A nanobody against the helical face of FliT

An aspartate stood out at this site on the flagellar protein FliT, a negative charge beside a helical surface rich in leucine and other hydrophobic side chains. All structures and binding outcomes described here were predicted by computation, and none came from an assay.

The FliT sequence was: MSLNRVTSSQVKDSETRAYCNELVSLIADSEDWDIEQALNIHNQLDTYMGESLKHNQSFYSESELEFLIAFLAKLSTIFDSEKQKLAIEIIKKQKSKGAVSKYKSNI

The starting nanobody, numbered sequentially and not by an antibody scheme, was: QLQLVESGGGLVQAGGSLRLSCTASGSTDDMGWFRQGPGKEREFVAYIRLSDGSTYYADSVKGRFTISRDNAKNTLYLQMNSLKSEDTAVYYCAATTDWLSFLGGVWGKGTRVTVSS

This is the structural model for those sequences.
């Protein structure tokens, strides 16, 4: 497991921390976790962080931003691995079924 | 499709310096440098925000590494000074398409830096 639980000493804002820890729990609790659910939580986190910073550019301290950048980069690596697995499955299914989901084009 | 190409990696003695470059084939938002050492997970090194030029660094490289960009050349740099054996890694350039989001972002193939003692 490559993601660790986020503590209040790392990220003070409880809502940011809650989103992060939802992702940690989802990914750590299952060998076969649901990427669509994880992407949905990630999109909510991304929106919340962006809006918070837009309202107050100092919403996160410098150290908190550095932590969050590292966390999101690690998450991206995990999702890239899962996307590669899903892309292989979708190619196999496209011979008989249907189009690639919309959320690939939005990421 | 956006492509990122790193260069400048090589073999260098401890205490030495290297400058990495990353050229983007098109418009980017924020950019960063990451690295993956032998047997380690990929880790954050440095990040630069396009909108205001703010820079952020991992604690392990603060004071030694400097991230910068040349907008005219569409090129990101990482100046690495006072190199240590612990800095040995493949260094990756990355670009986001949204604020702080590397999901769906673009990553280069990496450039190897080896620091010998």
């Amino acid at each position: 497991m490559s993601l660790n639980r986020v503590t209040s000493s790392q990220v003070k804002d409880s809502e940011t921390r809650a989103y992060c820890n939802e992702l940690v729990s989802l990914i750590a609790d299952s060998e076969d976790w649901d990427i669509e659910q994880a992407l949905n939580i990630h999109n909510q986190l991304d929106t919340y962080m962006g809006e918070s910073l837009k309202h107050n550019q100092s919403f996160y301290s410098e150290s908190e931003l550095e932590f969050l950048i590292a966390f999101l980069a690690k998450l991206s690596t995990i999702f890239d691995s899962e996307k590669q697995k899903l892309a292989i499955e979708i190619i196999k299914k496209q011979k008989s079924k249907g189009a690639v989901s919309k959320y690939k084009s939005n990421i | 499709q956006l492509q990122l190409v790193e260069s400048g990696g090589g073999l260098v003695q401890a205490g030495g310096s290297l400058r990495l470059s990353c050229t983007a084939s098109g418009s980017t938002d924020d950019m960063g440098w990451f690295r993956q050492g032998p047997g380690k997970e990929r880790e954050f090194v440095a990040y630069i925000r396009l909108s205001d030029g703010s820079t952020y660094y991992a604690d392990s490289v603060k004071g030694r590494f400097t991230i910068s960009r040349d907008n005219a050349k569409n090129t990101l740099y990482l100046q690495m000074n006072s190199l240590k054996s612990e800095d040995t890694a493949v260094y990756y350039c990355a670009a986001t398409t949204d604020w702080l989001s590397f999901l769906g972002g673009v990553w280069g193939k990496g450039t190897r830096v080896t620091v010998s003692s």

At the start, the binder's F44, Y47, Y56 and L100 gathered around FliT I69, and its K62 formed a salt bridge with FliT E66. In the binder's third variable loop, D98 lay near the target's aspartate, D46, while L103 rested against FliT L39, H42, S76 and F79. Each mutant was built on the best design so far, the incumbent, and compared with it.

Binding was first examined for S101→R, and the predicted result was a loss relative to the start. The serine had only grazed FliT H42 and D46. Arginine might have paired with that aspartate, but the mutant could not be placed reliably, so a nearby opposite charge was apparently not enough.

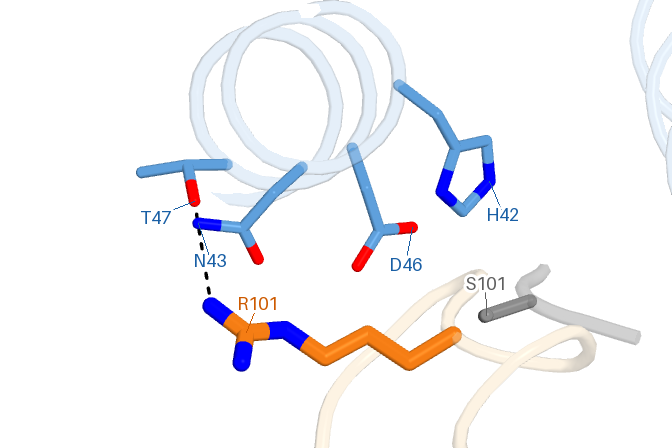
S101→R, with the old side chain in gray, the new one in orange, and target residues H42, N43, D46 and T47 in blue. The close-ups each come from a single predicted structure, whose polar contacts are dashed; only those that persist from model to model count as bonds in the text.

The pair D98→R and W99→P outperformed the starting design in the prediction and became the incumbent. Arginine turned a like-charge encounter with FliT D46 into a salt bridge, while proline gave up the tryptophan's packing on FliT G50 and L53. The binder's S101 also gained a hydrogen bond to the aspartate. Relief of repulsion was a plausible cause, although neither replacement was tested alone.

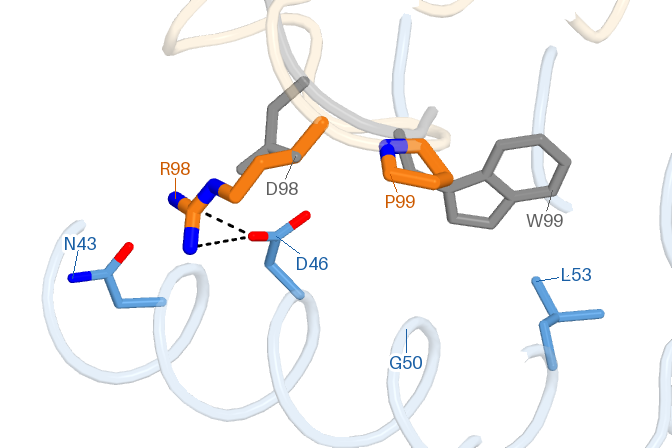
D98→R and W99→P beside FliT N43, D46, G50 and L53.

It seemed that Y47→N, L100→W and L103→D left predicted affinity far lower. The tyrosine and the first leucine had covered FliT I69, the second leucine had met FliT H42, S76 and F79, and no dependable arrangement emerged without them. A carboxylate beside a phenyl ring could have been costly, as could the changes in size around the isoleucine.

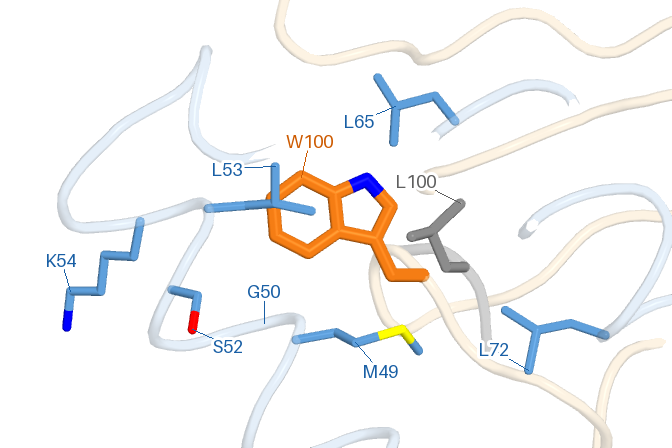
L100→W, laid onto the incumbent's pose, among FliT M49, L53, L65 and L72.

On the prediction, S101→H made binding stronger, and it was carried forward. Histidine preserved the hydrogen bond to FliT D46 and added packing against the same residue, although the binder's L100 lost touch with FliT M49. The ring probably helped by offering more surface while retaining a polar group.

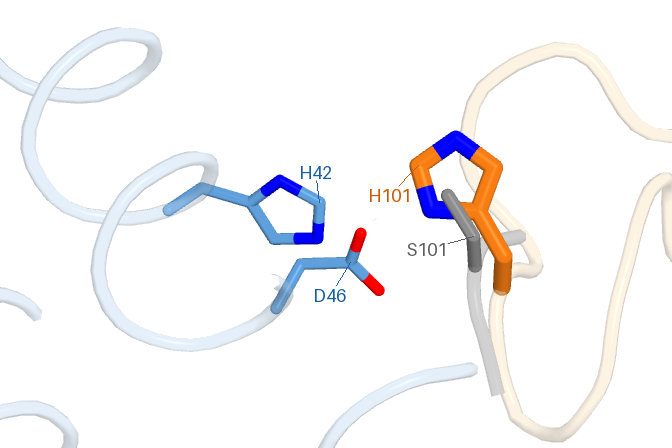
S101→H beside FliT H42 and D46.

With Y47→I, Y56→F and L103→G, modelled engagement faded sharply. Both tyrosines had lain against FliT I69, the second also reaching FliT E62, L65 and E66. The mutant's position was too uncertain to read new contacts, but glycine left no side chain to cover FliT H42 and F79, one likely contributor.

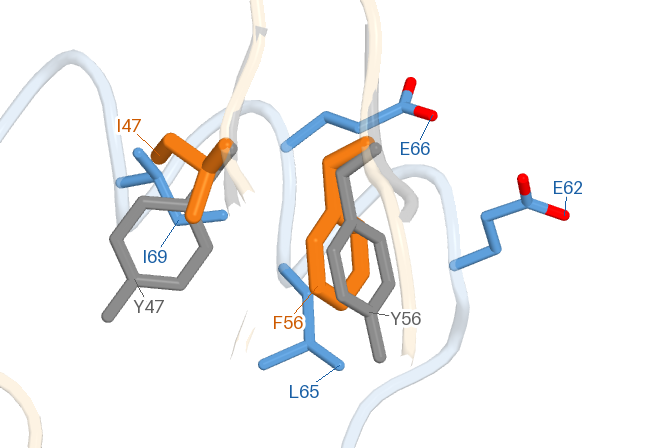
Y47→I and Y56→F, laid onto the incumbent's pose, with FliT E62, L65, E66 and I69.

When binding was examined for D30→N with L103→V, the computed result was a large loss. The aspartate had made no consistent target contact, whereas the leucine had leaned on FliT H42 and F79. Both replacements were chemically modest, yet no reliable complex resulted, and the contacts did not reveal which was responsible.

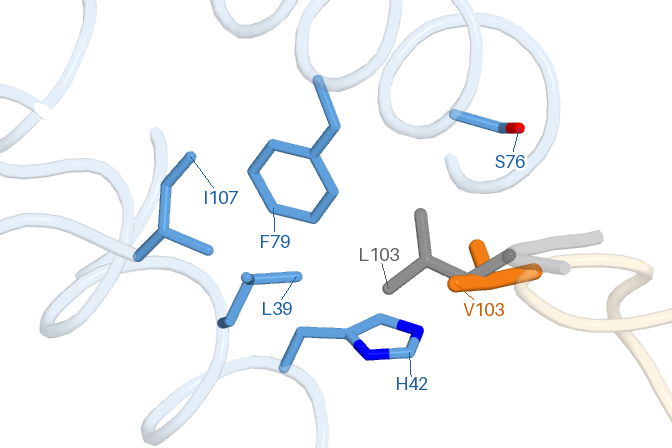
L103→V near FliT L39, H42, S76 and F79.

The set L100→Y, H101→D and L103→V roughly matched the incumbent in the prediction and was not adopted. Tyrosine kept FliT I69 and traded L72 for L53 and L65, while valine added FliT L75 and S76 to the leucine's partners. The new aspartate hydrogen-bonded to FliT H42 but sat close to the target's D46. Broader packing and charge repulsion may have cancelled.

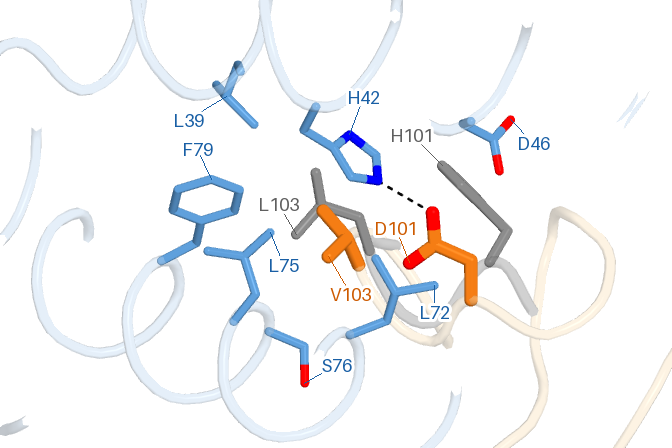
H101→D and L103→V with FliT H42, D46, L72, L75, S76 and F79.

L103→M appeared to leave computed affinity lower. Methionine retained the contacts with FliT H42 and F79 and also reached S76, so lost contacts did not explain the decline. Its more flexible chain may have cost more to hold in place.

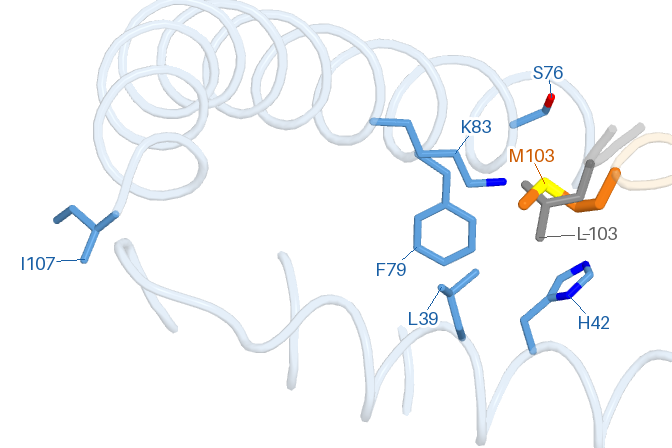
L103→M among FliT L39, H42, S76 and F79.

As predicted, the combination R49→Q, F102→V and L103→T would make binding much weaker. The arginine had merely brushed FliT L65, but the phenylalanine had spread across FliT I69, L72 and A73, and the leucine across H42 and F79. The mutant had no trustworthy placement. Shrinking neighbouring hydrophobic residues together, and making one polar, plausibly undermined the loop's hold.

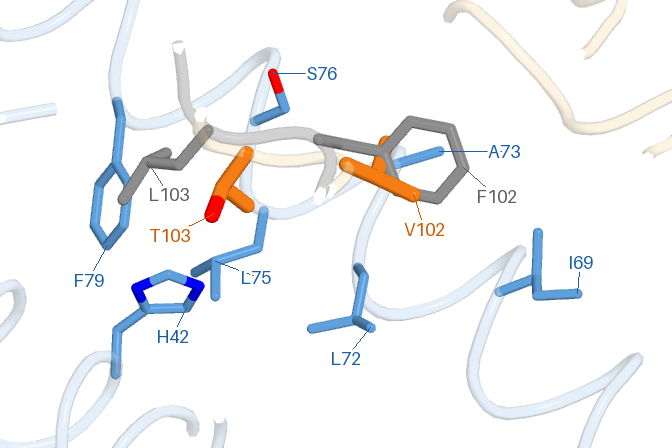
F102→V and L103→T facing FliT H42, I69, L72, A73 and F79.

With R98→G, H101→S and L103→V, predicted engagement intensified greatly, and this mutant became the incumbent. Glycine surrendered the salt bridge to FliT D46, and the nanobody shifted on the target. Where histidine had bonded to that aspartate, serine now hydrogen-bonded to FliT H42 and touched L72. Valine nestled among FliT H42, L75, S76 and F79, and the binder's R42 gained hydrogen bonds to FliT S76 and T77.

The same valine had already accompanied a large loss and a draw, so it could not take sole credit. Smaller side chains together probably allowed a fit worth more than the salt bridge.

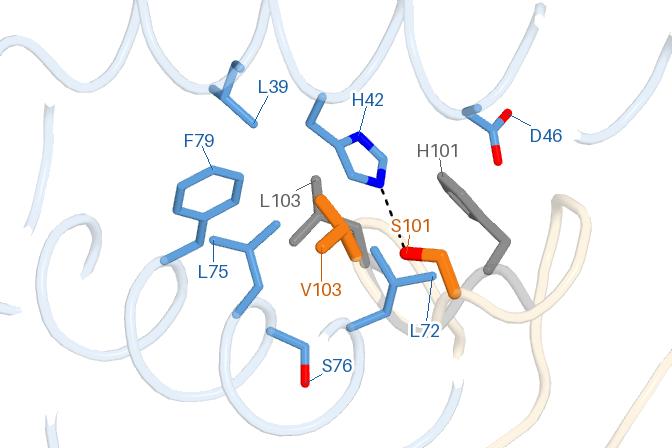
H101→S and L103→V with FliT H42, D46, L72, L75, S76 and F79.

Binding was next examined for S101→T with V103→P, and the prediction was a large loss. The serine and valine had both engaged FliT H42, and their successors yielded no well-defined complex. Threonine's extra methyl group might have crowded the site, or proline might have bent the backbone out of register.

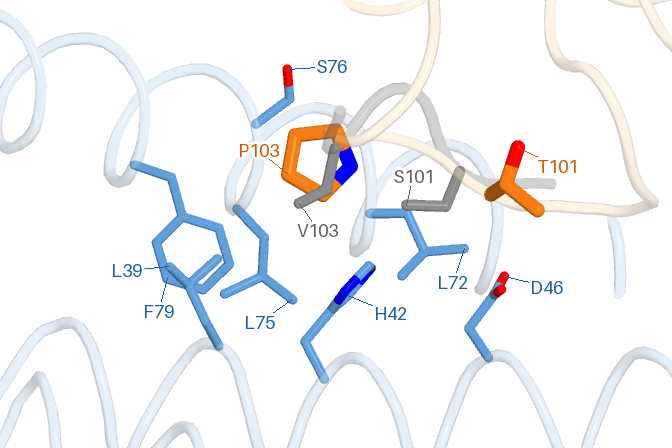
S101→T and V103→P near FliT H42, L72, L75 and F79.

The set P99→N, F102→S and V103→T fell far below the incumbent in modelled binding. Proline had by now settled against FliT D46, M49 and G50, while phenylalanine only skimmed FliT S76. New contacts could not be assigned with confidence. Threonine resembles valine in shape, so its hydroxyl beside FliT L75 and F79 was one suspect among these polar replacements.

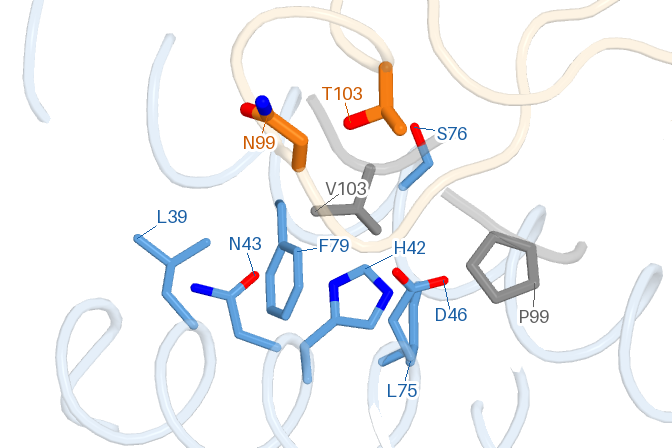
P99→N and V103→T near FliT H42, D46, L75 and F79.

It seemed that Y47→F with P99→N left expected affinity lower. Phenylalanine still covered FliT I69. Asparagine hydrogen-bonded to FliT D46 but abandoned proline's contacts with M49 and G50, and the binder's V103 slipped off FliT L75. This suggested a disturbed loop, though the missing tyrosine hydroxyl could not be excluded.

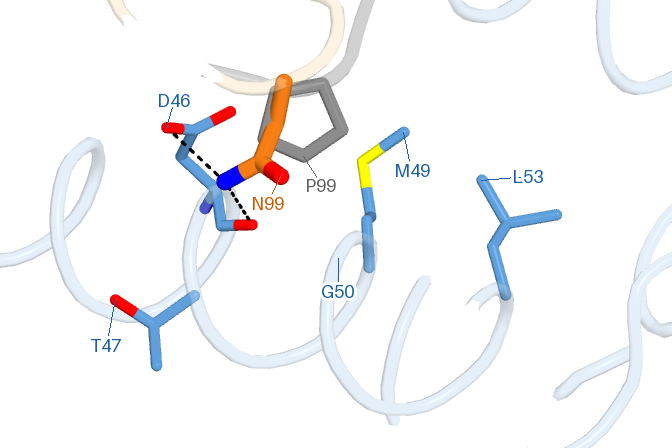
P99→N beside FliT D46, M49, G50 and L53.

By the computation, R49→D, L100→V and V103→H made binding much weaker. The arginine had been marginal to the interface, but the leucine had spanned FliT L65 and I69. With no reliable structure for the mutant, a reasonable guess was that valine fell short of those residues while histidine was too bulky or polar beside FliT L75 and F79.

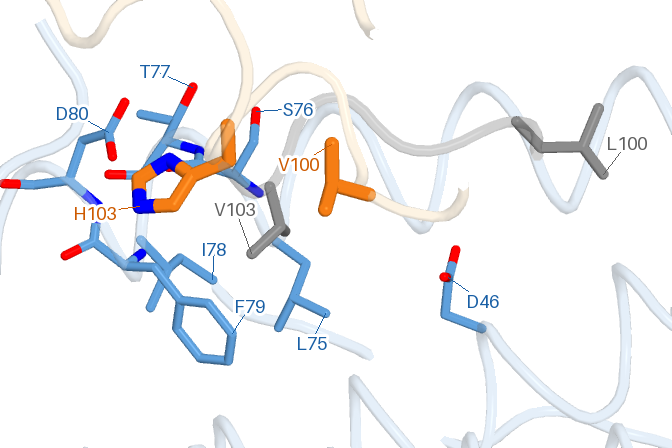
L100→V and V103→H, laid onto the incumbent's pose, with FliT D46, L75, S76 and F79.

With P99→F and G104→N, engagement was predicted to fade. Phenylalanine lay over FliT M49, G50 and L53, with a backbone hydrogen bond to D46. Asparagine bonded to FliT N43, where glycine had only grazed the target's N106. However, the binder's E41 and R42 lost hydrogen bonds to FliT M1, S76 and T77, so local gains may have been paid for elsewhere.

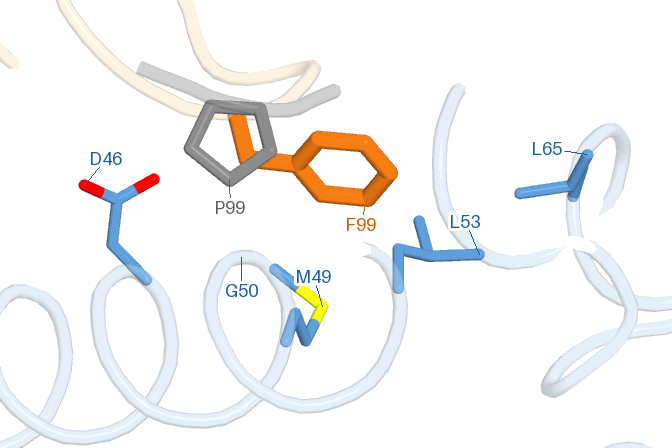
P99→F beside FliT D46, M49, G50 and L53.

For R49→L, Y56→H and G98→A, the examination of binding returned a large predicted loss. Leucine, like arginine, scarcely reached FliT L65. Histidine kept the hydrogen bond to FliT E62 and the contact with I69 but lost L65 and E66, and alanine found no lasting partner. The nanobody shifted, and its E41 and R42 lost hydrogen bonds. Reduced aromatic coverage or the loss of glycine's flexibility could have contributed.

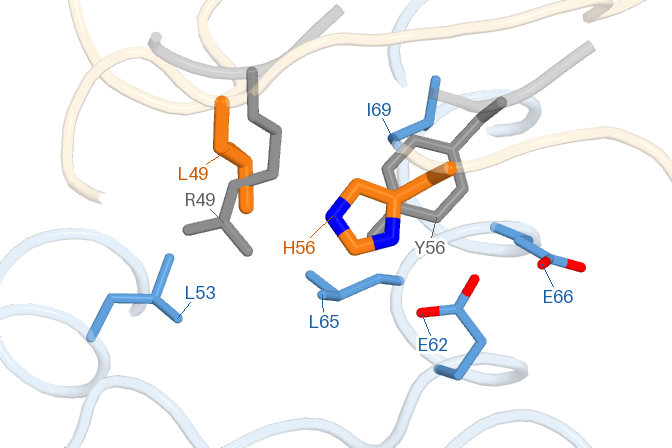
R49→L and Y56→H facing FliT E62, L65, E66 and I69.

The best design overall was therefore the mutant made by R98→G, H101→S and L103→V. It differed from the start by D98→G, W99→P and L103→V, and was predicted to bind far better, with a confidently modelled interface.

Its sequence was: QLQLVESGGGLVQAGGSLRLSCTASGSTDDMGWFRQGPGKEREFVAYIRLSDGSTYYADSVKGRFTISRDNAKNTLYLQMNSLKSEDTAVYYCAATTGPLSFVGGVWGKGTRVTVSS

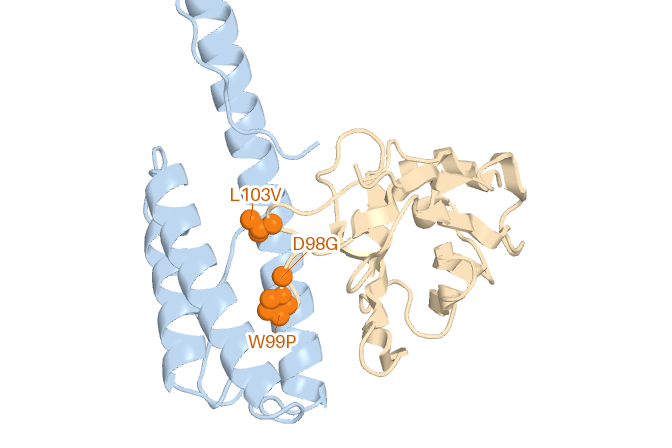
The whole final complex, with FliT in pale blue, the nanobody in pale orange, and side chains that differ from the start as orange spheres.

Taken together, the predictions favored hydrophobic cover for FliT I69, supplied by the binder's F44, Y47, Y56 and L100. Polar links flanked this core, with binder Y56 bonding to FliT E62, binder K62 pairing with FliT E66, and binder R42 engaging FliT S76, T77 and D80. In the binder's loop they favored a compact combination: glycine at 98, proline at 99, a serine at 101 bonding to FliT H42, and a valine at 103 against FliT L75 and F79, whose merit appeared to depend on its neighbours.

The predictions disfavored arginine at binder position 101 and methionine at 103, each tested alone. Less directly, they argued against acidic side chains near FliT D46, against polar residues, glycine or proline at binder position 103, and against new loop contacts that came at the expense of the hydrogen bonds made by the binder's R42.